Q: How does an antibody grip a sheet where acidic side chains and lysines lie among exposed aromatic rings? That is the problem posed by this Helicobacter pylori lipoprotein.

Target: MFFVGCSGSEKPPIDIEVTFGKYGHGLYWIDTISNVDNIAILSAKINRGNCDNNEGFPYFKINKTLKFGDSYQFYILRCQHIKEVSIETDKGIWNFGK

Starting Fv: VH: EVQLVESGGGLVQPGGSLRLSCAASGFKFKLFHMNWVRQAPGKGLEWVGQIRNSRYSYTTHYAESVKGRFTISRDDSKNSLYLQMNSLKTEDTAVYYCARMIVNRRVITYWGQGTTVTVSS VL: DIVMTQTPLSLSVTPGQPASISCKSSQSVVDSEGQTYFNWVLQKPGQSPQRLIYEFLSEISGVPDRFSGSGSGTDFTLKISRVEAEDVGVYYCMQSLSNPTFGQGTKLEIK

Predicted starting complex, target first:
């Protein structure tokens, strides 16, 4: 589980779970989970942009609206370690790292 | 780390009652729907029931085989899920698993280790 | 309740060989917006069940893995291209469009 950093004193409106899925293509999987009634998840950066998406860009375009307890899952190619996850939302940018 | 730990299993006579607990840690319990799933000796998985999160008013749903006898509850302040089992039958003998379900996708993402209930004369 | 029917119920495979497990639902497990409420669960010997992350991977092309899931509506297949010893266990399909129901399980063994 990643801890929240960089967002000041406010509680983050989302939680992040990172899973290595041996029985899911051997990739890192990121679950973004809403802990508020309504939030738009716009994009993600992994390791400050050093983990490209499937198309070679340093960010993951998402554009999903989540309700309380809803989640969005995506996978990470070509990264050996996930050190930091940054999620852009309509309620601000939230950073998670170990 | 995400953990679900069931307790309260044991030996009980037919017609008896038993209350199971599931202690959750490592995640925000209140966000998720929670389920009970059981597995009779040598048999497959059977869904028992579900309690939804507060956004869905903690509504409960039960398998037909347990309706009217089992009651699921949760206490979000204690990160705990409960199963009250009344009027137990021998066919209720099983390992009972606590299972976390994410809301929109309705996927069970974590399972506990199980607690064993034996209903026997 | 939606009935999930698995075939085969038992499968014995030589290491390195493929395996295929089929699951059919008594009605569609896809909602009006096209979301599929189906997933695979693995229970290894002596362990609790665990999630397989293949319900998402049926839409992912070009990613190599020896486990793959496919299907739509009422017919779903889990394939293992090369079975390894760690894959032994019982595989259950599950739907969650309505009250969750499981298939009977498919026991995978090594010959």
């Amino acid at each position: 589980m990643f801890f929240v950093g960089c967002s000041g004193s406010e509680k983050p409106p989302i939680d992040i779970e990172v899973t290595f899925g041996k029985y899911g293509h051997g990739l890192y999987w990121i679950d973004t989970i809403s802990n508020v009634d309504n939030i738009a998840i716009l994009s993600a950066k992994i390791n400050r942009g050093n983990c490209d998406n499937n198309e070679g860009f340093p960010y993951f375009k998402i554009n999903k609206t989540l309700k309380f307890g809803d989640s969005y899952q995506f996978y990470i190619l070509r990264c050996q370690h996930i050190k930091e996850v940054s999620i852009e939302t309509d309620k601000g940018i939230w950073n998670f790292g170990k | 780390e995400v953990q679900l730990v069931e307790s309260g299993g044991g030996l009980v006579q037919p017609g008896g009652s038993l209350r199971l607990s599931c202690a959750a840690s490592g995640f925000k319990f209140k966000l998720f729907h929670m389920n009970w799933v059981r597995q009779a000796p040598g048999k497959g998985l059977e869904w028992v029931g579900q309690i939804r999160n507060s956004r869905y008013s903690y509504t409960t749903h039960y398998a037909e085989s347990v309706k009217g006898r089992f009651t699921i509850s949760r206490d979000d302040s204690k990160n705990s899920l409960y199963l009250q089992m009344n009027s137990l039958k021998t066919e209720d003998t099983a390992v009972y698993y606590c299972a976390r379900m994410i809301v929109n996708r309705r996927v069970i993402t974590y399972w506990g280790q199980g607690t064993t209930v034996t209903v026997s004369s | 309740d939606i009935v999930m029917t698995q075939t085969p119920l038992s499968l014995s495979v030589t290491p390195g060989q493929p395996a295929s497990i089929s699951c059919k639902s008594s009605q569609s497990v896809v909602d009006s917006e096209g979301q599929t409420y189906f997933n695979w669960v693995l229970q290894k010997p002596g362990q609790s069940p665990q999630r397989l992350i293949y319900e998402f991977l049926s839409e992912i092309s070009g990613v190599p893995d020896r486990f793959s899931g496919s299907g739509s509506g009422t017919d779903f297949t889990l394939k293992i291209s090369r079975v390894e010893a760690e894959d032994v266990g019982v595989y259950y399909c599950m739907q969650s469009l309505s009250n969750p129901t499981f298939g009977q399980g498919t026991k995978l063994e090594i010959k």

A: It has to pair charges while covering rings. The structures and binding changes here are all predictions, not measurements. H: and L: mark heavy- and light-chain residues, target residues have no prefix, and numbering is sequential along each chain.

Initially, H:K28 and H:R100 form salt bridges with D15 and E17, the first two heavy-chain loops surround F68, and the light chain covers Y23, H25 and W29, largely through its framework.

Q: What does H:F27K + H:I102P do?

A: The pair is favored by the calculation and enters the parent sequence. In CDR-H1, H:F27 grazes E17, while its lysine replacement has no lasting contact. In CDR-H3, isoleucine's packing against S71 gives way to proline's light touch on G69 and S71. Meanwhile H:K28 switches its salt bridge from D15 to E17 and hydrogen-bonds to the I16 backbone. That rearrangement may explain the gain, though this trial isolates neither change.

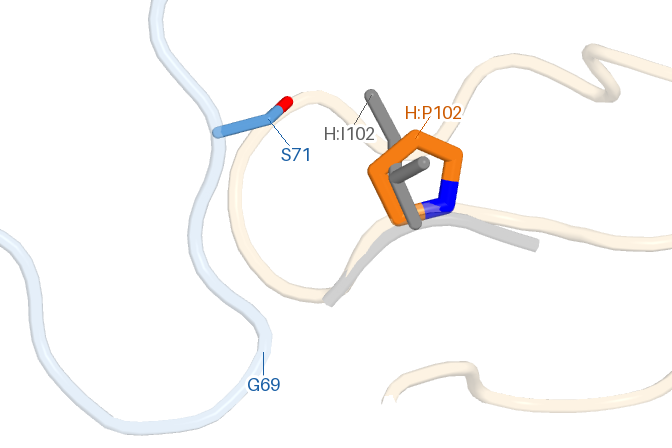
H:I102P beside G69 and S71, with the old side chain gray, the new one orange and target residues blue. Only one of the repeated predictions is pictured each time, with dashes for its possible hydrogen bonds; only those that persist from model to model count as bonds in the text.

Q: And adding H:R52K + L:E59Q?

A: This is computed to be favorable, so both are carried forward. Neither position, in CDR-H2 and CDR-L2 respectively, holds on to the target before or after, so the contacts leave the gain unexplained.

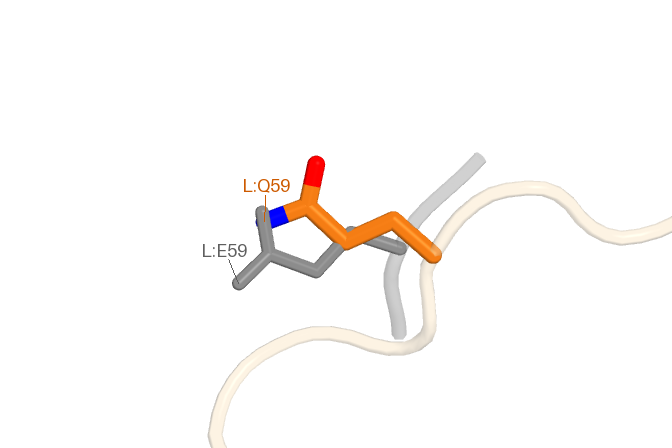
L:E59Q, with no target residue near enough to draw.

Q: What if that glutamine becomes serine, L:Q59S?

A: The calculation is indifferent, and glutamine stays. Neither polar side chain engages the target steadily, and new packing between L:Y54 and T19 brings no evident benefit.

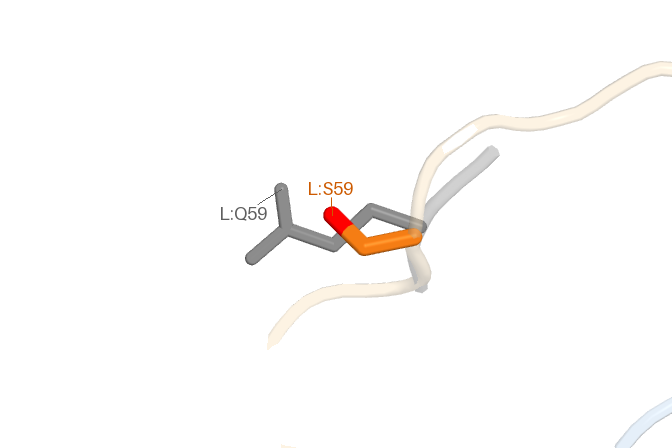
L:Q59S, with no target residue close enough to show.

Q: How does H:R100H + L:Y54L fare?

A: It is strongly disfavored, with no reliable bound arrangement. In the parent sequence, H:R100 in CDR-H3 pairs with E17, and framework residue L:Y54 rests against G24 and W29. A shorter, mostly neutral histidine would probably lose the salt bridge, and leucine lacks tyrosine's flat ring. Either could be responsible.

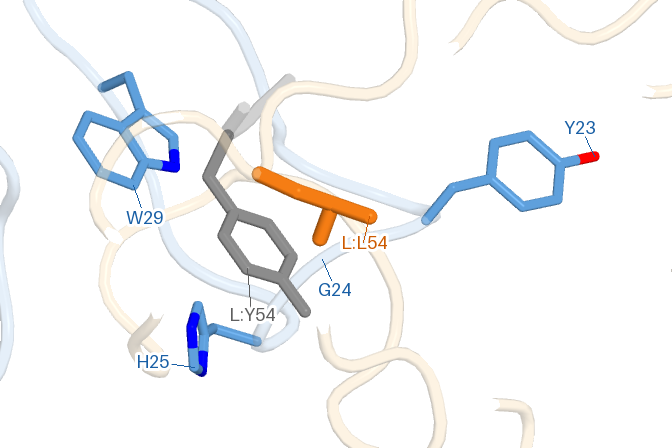
L:Y54L overlaid on the parent sequence's pose, near Y23, G24, H25 and W29.

Q: What about H:R105Y, further along CDR-H3?

A: It is computed to be unfavorable. Arginine lies against Q73 and hydrogen-bonds to it; tyrosine contacts Q73 and S71 but loses the bond. Although H:N104 also gains contact with S71, packing seems a poor substitute for arginine's charged, hydrogen-bonding tip.

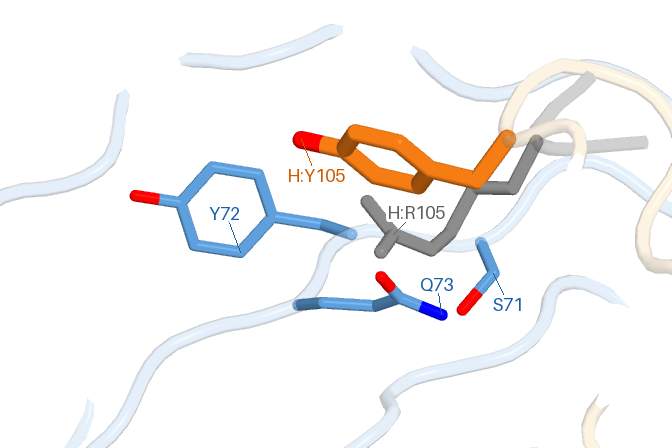
H:R105Y with S71, Y72 and Q73.

Q: What happens with L:Y54R alone?

A: The calculation disfavors it by a wide margin. Arginine keeps the W29 contact but loses G24. Elsewhere, L:P64 gains a backbone hydrogen bond to H25, and one like-charge encounter, L:K44 with K22, is exchanged for another, H:K30 with K11. A long, positive side chain may suit this spot poorly.

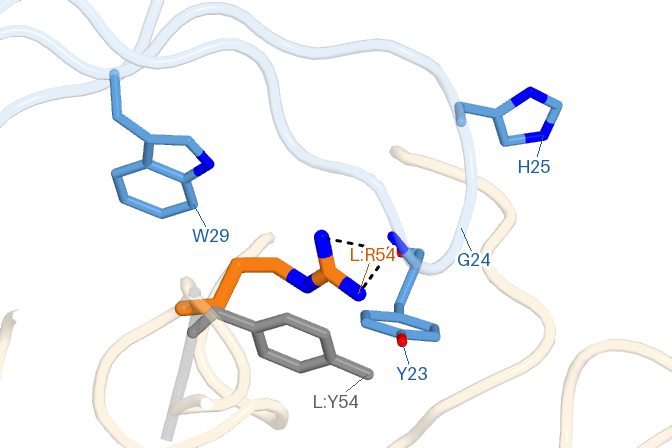
L:Y54R with Y23, G24, H25 and W29.

Q: And the trial of H:V103R + L:I60L?

A: It is computed to be highly unfavorable, and the complex cannot be modelled with confidence. H:V103 normally sits against G69, their backbones hydrogen-bonded, while L:I60 in CDR-L2 contacts H25 and Y75. Both changes remove a beta-branched side chain. Arginine might disturb the backbone pairing, or leucine might fit the rings less well.

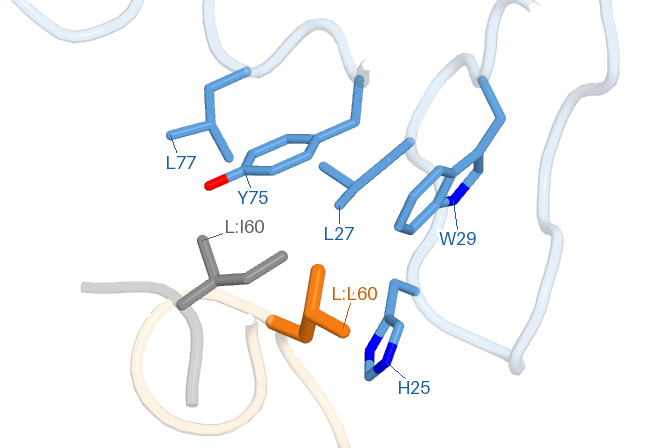
L:I60L among H25, L27, W29, Y75 and L77.

Q: Where does H:R55Q + H:R100P lead?

A: The calculation strongly disfavors it and finds no trustworthy complex. H:R55 in CDR-H2 lies against K67 and F68, hydrogen-bonds to the F68 backbone and pairs with D70, despite K67's like charge. Neutral replacements would forfeit that salt bridge and H:R100's with E17, and proline could also distort CDR-H3. The two effects cannot be separated.

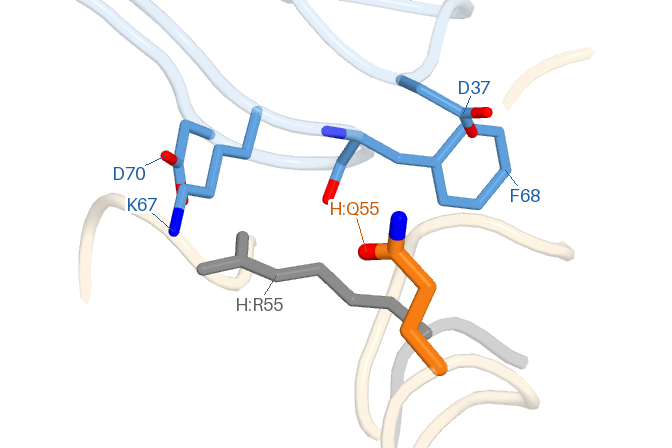
H:R55Q overlaid on the parent sequence's pose, near D37, K67, F68 and D70.

Q: What comes of H:F32R + L:L57I?

A: This pair is heavily disfavored, again without a dependable structure. H:F32 in CDR-H1 only brushes E17 and I33, and L:L57 in CDR-L2 lies against W29 and Y75. Losing the phenyl ring or shifting leucine's branch could each spoil the fit.

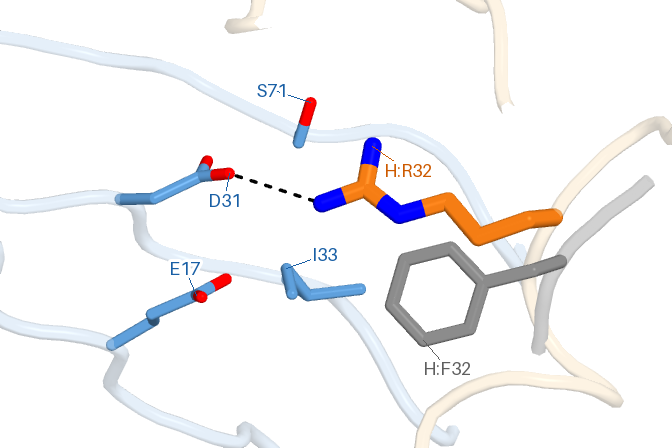
H:F32R near E17, D31, I33 and S71.

Q: How about L:Y54Q + L:S61R?

A: Predicted binding is about unchanged, and the parent sequence stands. Glutamine loses G24 but keeps W29 and adds a hydrogen bond to Q73. In CDR-L2, L:R61 skims L77, as serine does, and also the target's E55. L:K44 stops packing against Y23. The new bond may offset the lost ring, although L:S61R could also be compensating.

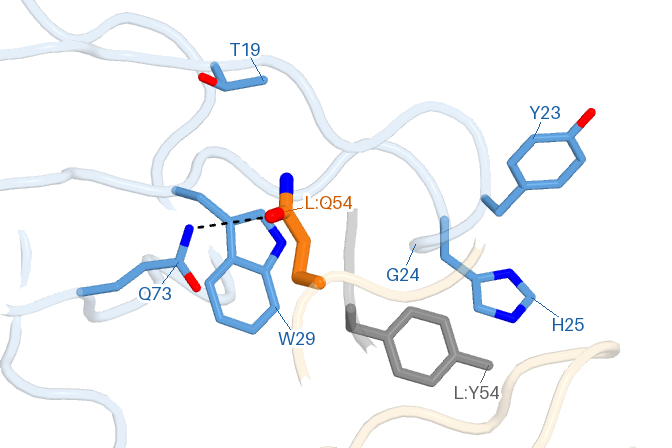
L:Y54Q with T19, Y23, G24, H25, W29 and Q73.

Q: What does H:N53Y do in CDR-H2?

A: This single change is computed to be very unfavorable, leaving the binder's placement uncertain. Asparagine sits against F68, and there may be too little room for a tyrosine ring.

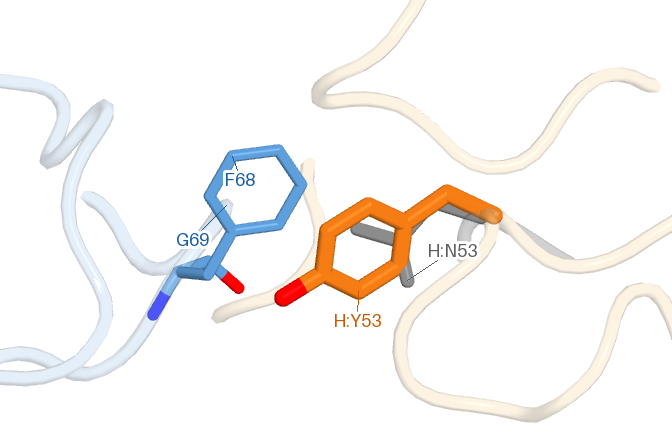
H:N53Y overlaid on the parent sequence's pose, beside F68 and G69.

Q: And H:R55K + H:P102I?

A: Together they are computed to be roughly neutral and are not kept. Lysine still contacts K67 and F68 but lacks arginine's D70 salt bridge and bond to the F68 backbone. Isoleucine regains its packing with S71, while H:L31 loses I33. Gains and losses may cancel.

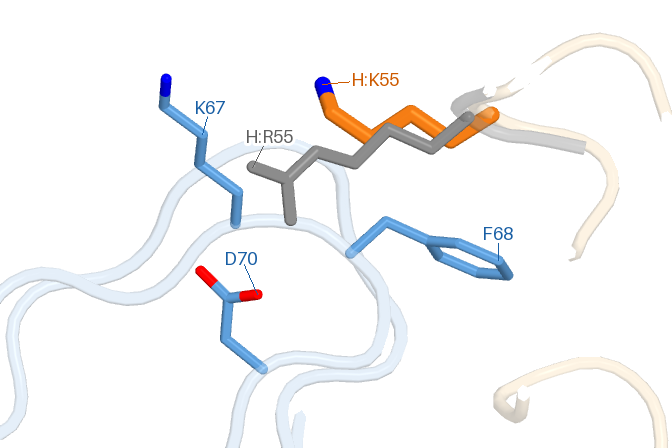
H:R55K with K67, F68 and D70.

Q: How does H:K30R + L:E33D compare?

A: The calculation sees little difference, so neither is adopted. Arginine in CDR-H1 leans more fully on F68 than lysine does, and the CDR-L1 acid has no persistent contact at either length. Both charges are preserved, which may explain the tolerance.

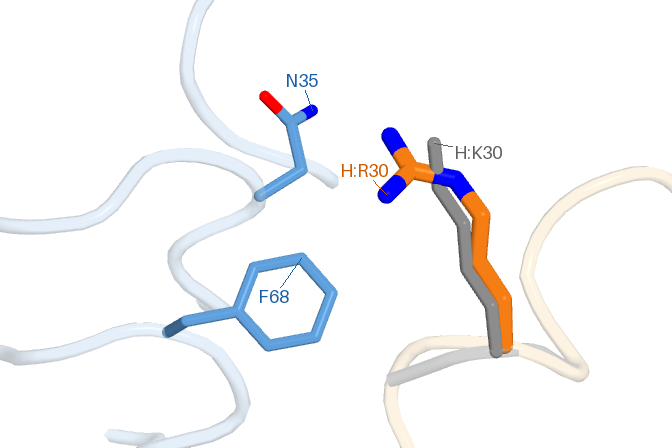
H:K30R near N35 and F68.

Q: What about H:P102I alone?

A: It is favored by the calculation and joins the parent sequence. Isoleucine rests against S71, which proline only grazes. L:I60 also gains W29, though H:L31 loses I33 and H:K30 approaches the positive K11. The result suggests that H:F27K drives the first trial's gain, and that H:R55K cancels isoleucine's benefit when the two are combined.

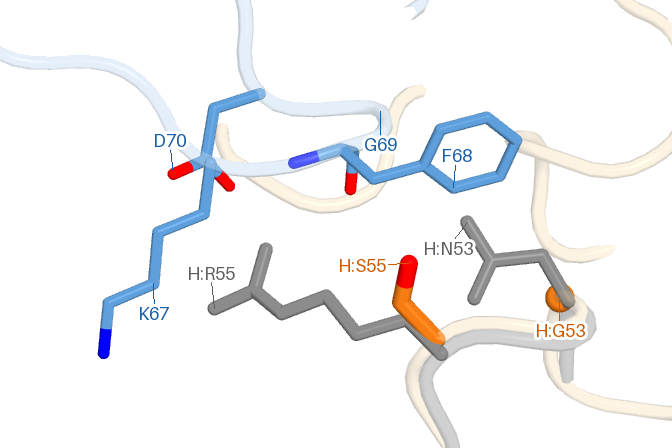
H:R55S + H:N53G overlaid on the earlier pose, near K67, F68, G69 and D70.

Q: How does H:N53G + H:R55S fare, in the trial that precedes that return to isoleucine?

A: Against the parent sequence still carrying H:P102, it is strongly disfavored, with no convincing bound model. Shrinking both side chains would strip packing from F68 and remove the D70 salt bridge, and glycine may loosen the loop. Neither is present when H:P102I is made.

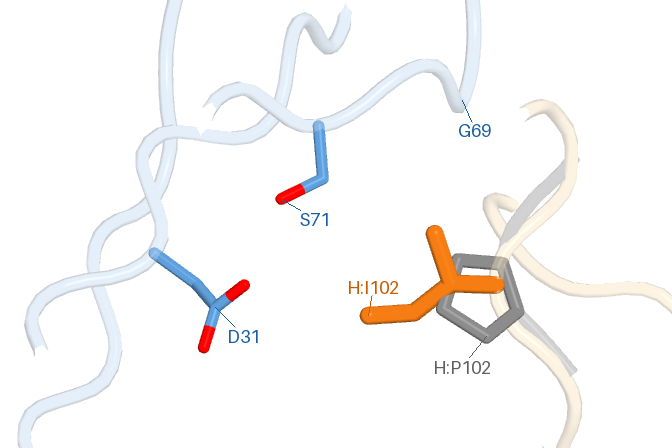
H:P102I with D31, G69 and S71.

Q: Which design is best overall?

A: The one carrying H:F27K + H:R52K + L:E59Q, with H:I102 restored. It is computed to be far more favorable than the start, with a confidently modelled interface, although none of the three new side chains steadily contacts the target.

Final Fv: VH: EVQLVESGGGLVQPGGSLRLSCAASGKKFKLFHMNWVRQAPGKGLEWVGQIKNSRYSYTTHYAESVKGRFTISRDDSKNSLYLQMNSLKTEDTAVYYCARMIVNRRVITYWGQGTTVTVSS VL: DIVMTQTPLSLSVTPGQPASISCKSSQSVVDSEGQTYFNWVLQKPGQSPQRLIYEFLSQISGVPDRFSGSGSGTDFTLKISRVEAEDVGVYYCMQSLSNPTFGQGTKLEIK

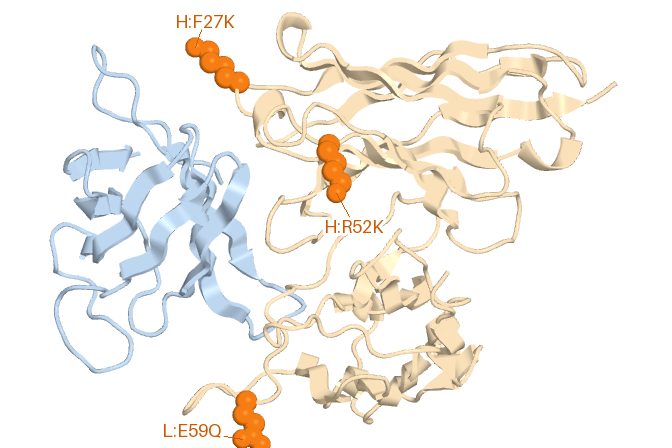
The final complex, with the target pale blue, the binder pale orange and side chains differing from the start as orange spheres.

Q: What does this target want from a binder?

A: The predictions favor positive side chains that reach its acids: H:K28 and H:R100 at E17, H:R55 at D70, and H:R105 at D31, with a hydrogen bond to Q73. They favor a compact H:N53 against F68, and branched H:I102 and H:V103 along S71 and G69. On the light chain, nonpolar L:L42, L:L52 and L:F67 cover Y23, while L:I53, L:L57 and L:I60 share H25, W29 and Y75.

They disfavor tyrosine in place of H:N53 or H:R105, and arginine in place of L:Y54. Every pair that neutralizes H:R55 or H:R100, or puts arginine at H:F32 or H:V103, is also strongly disfavored, though the partner changes may share the blame.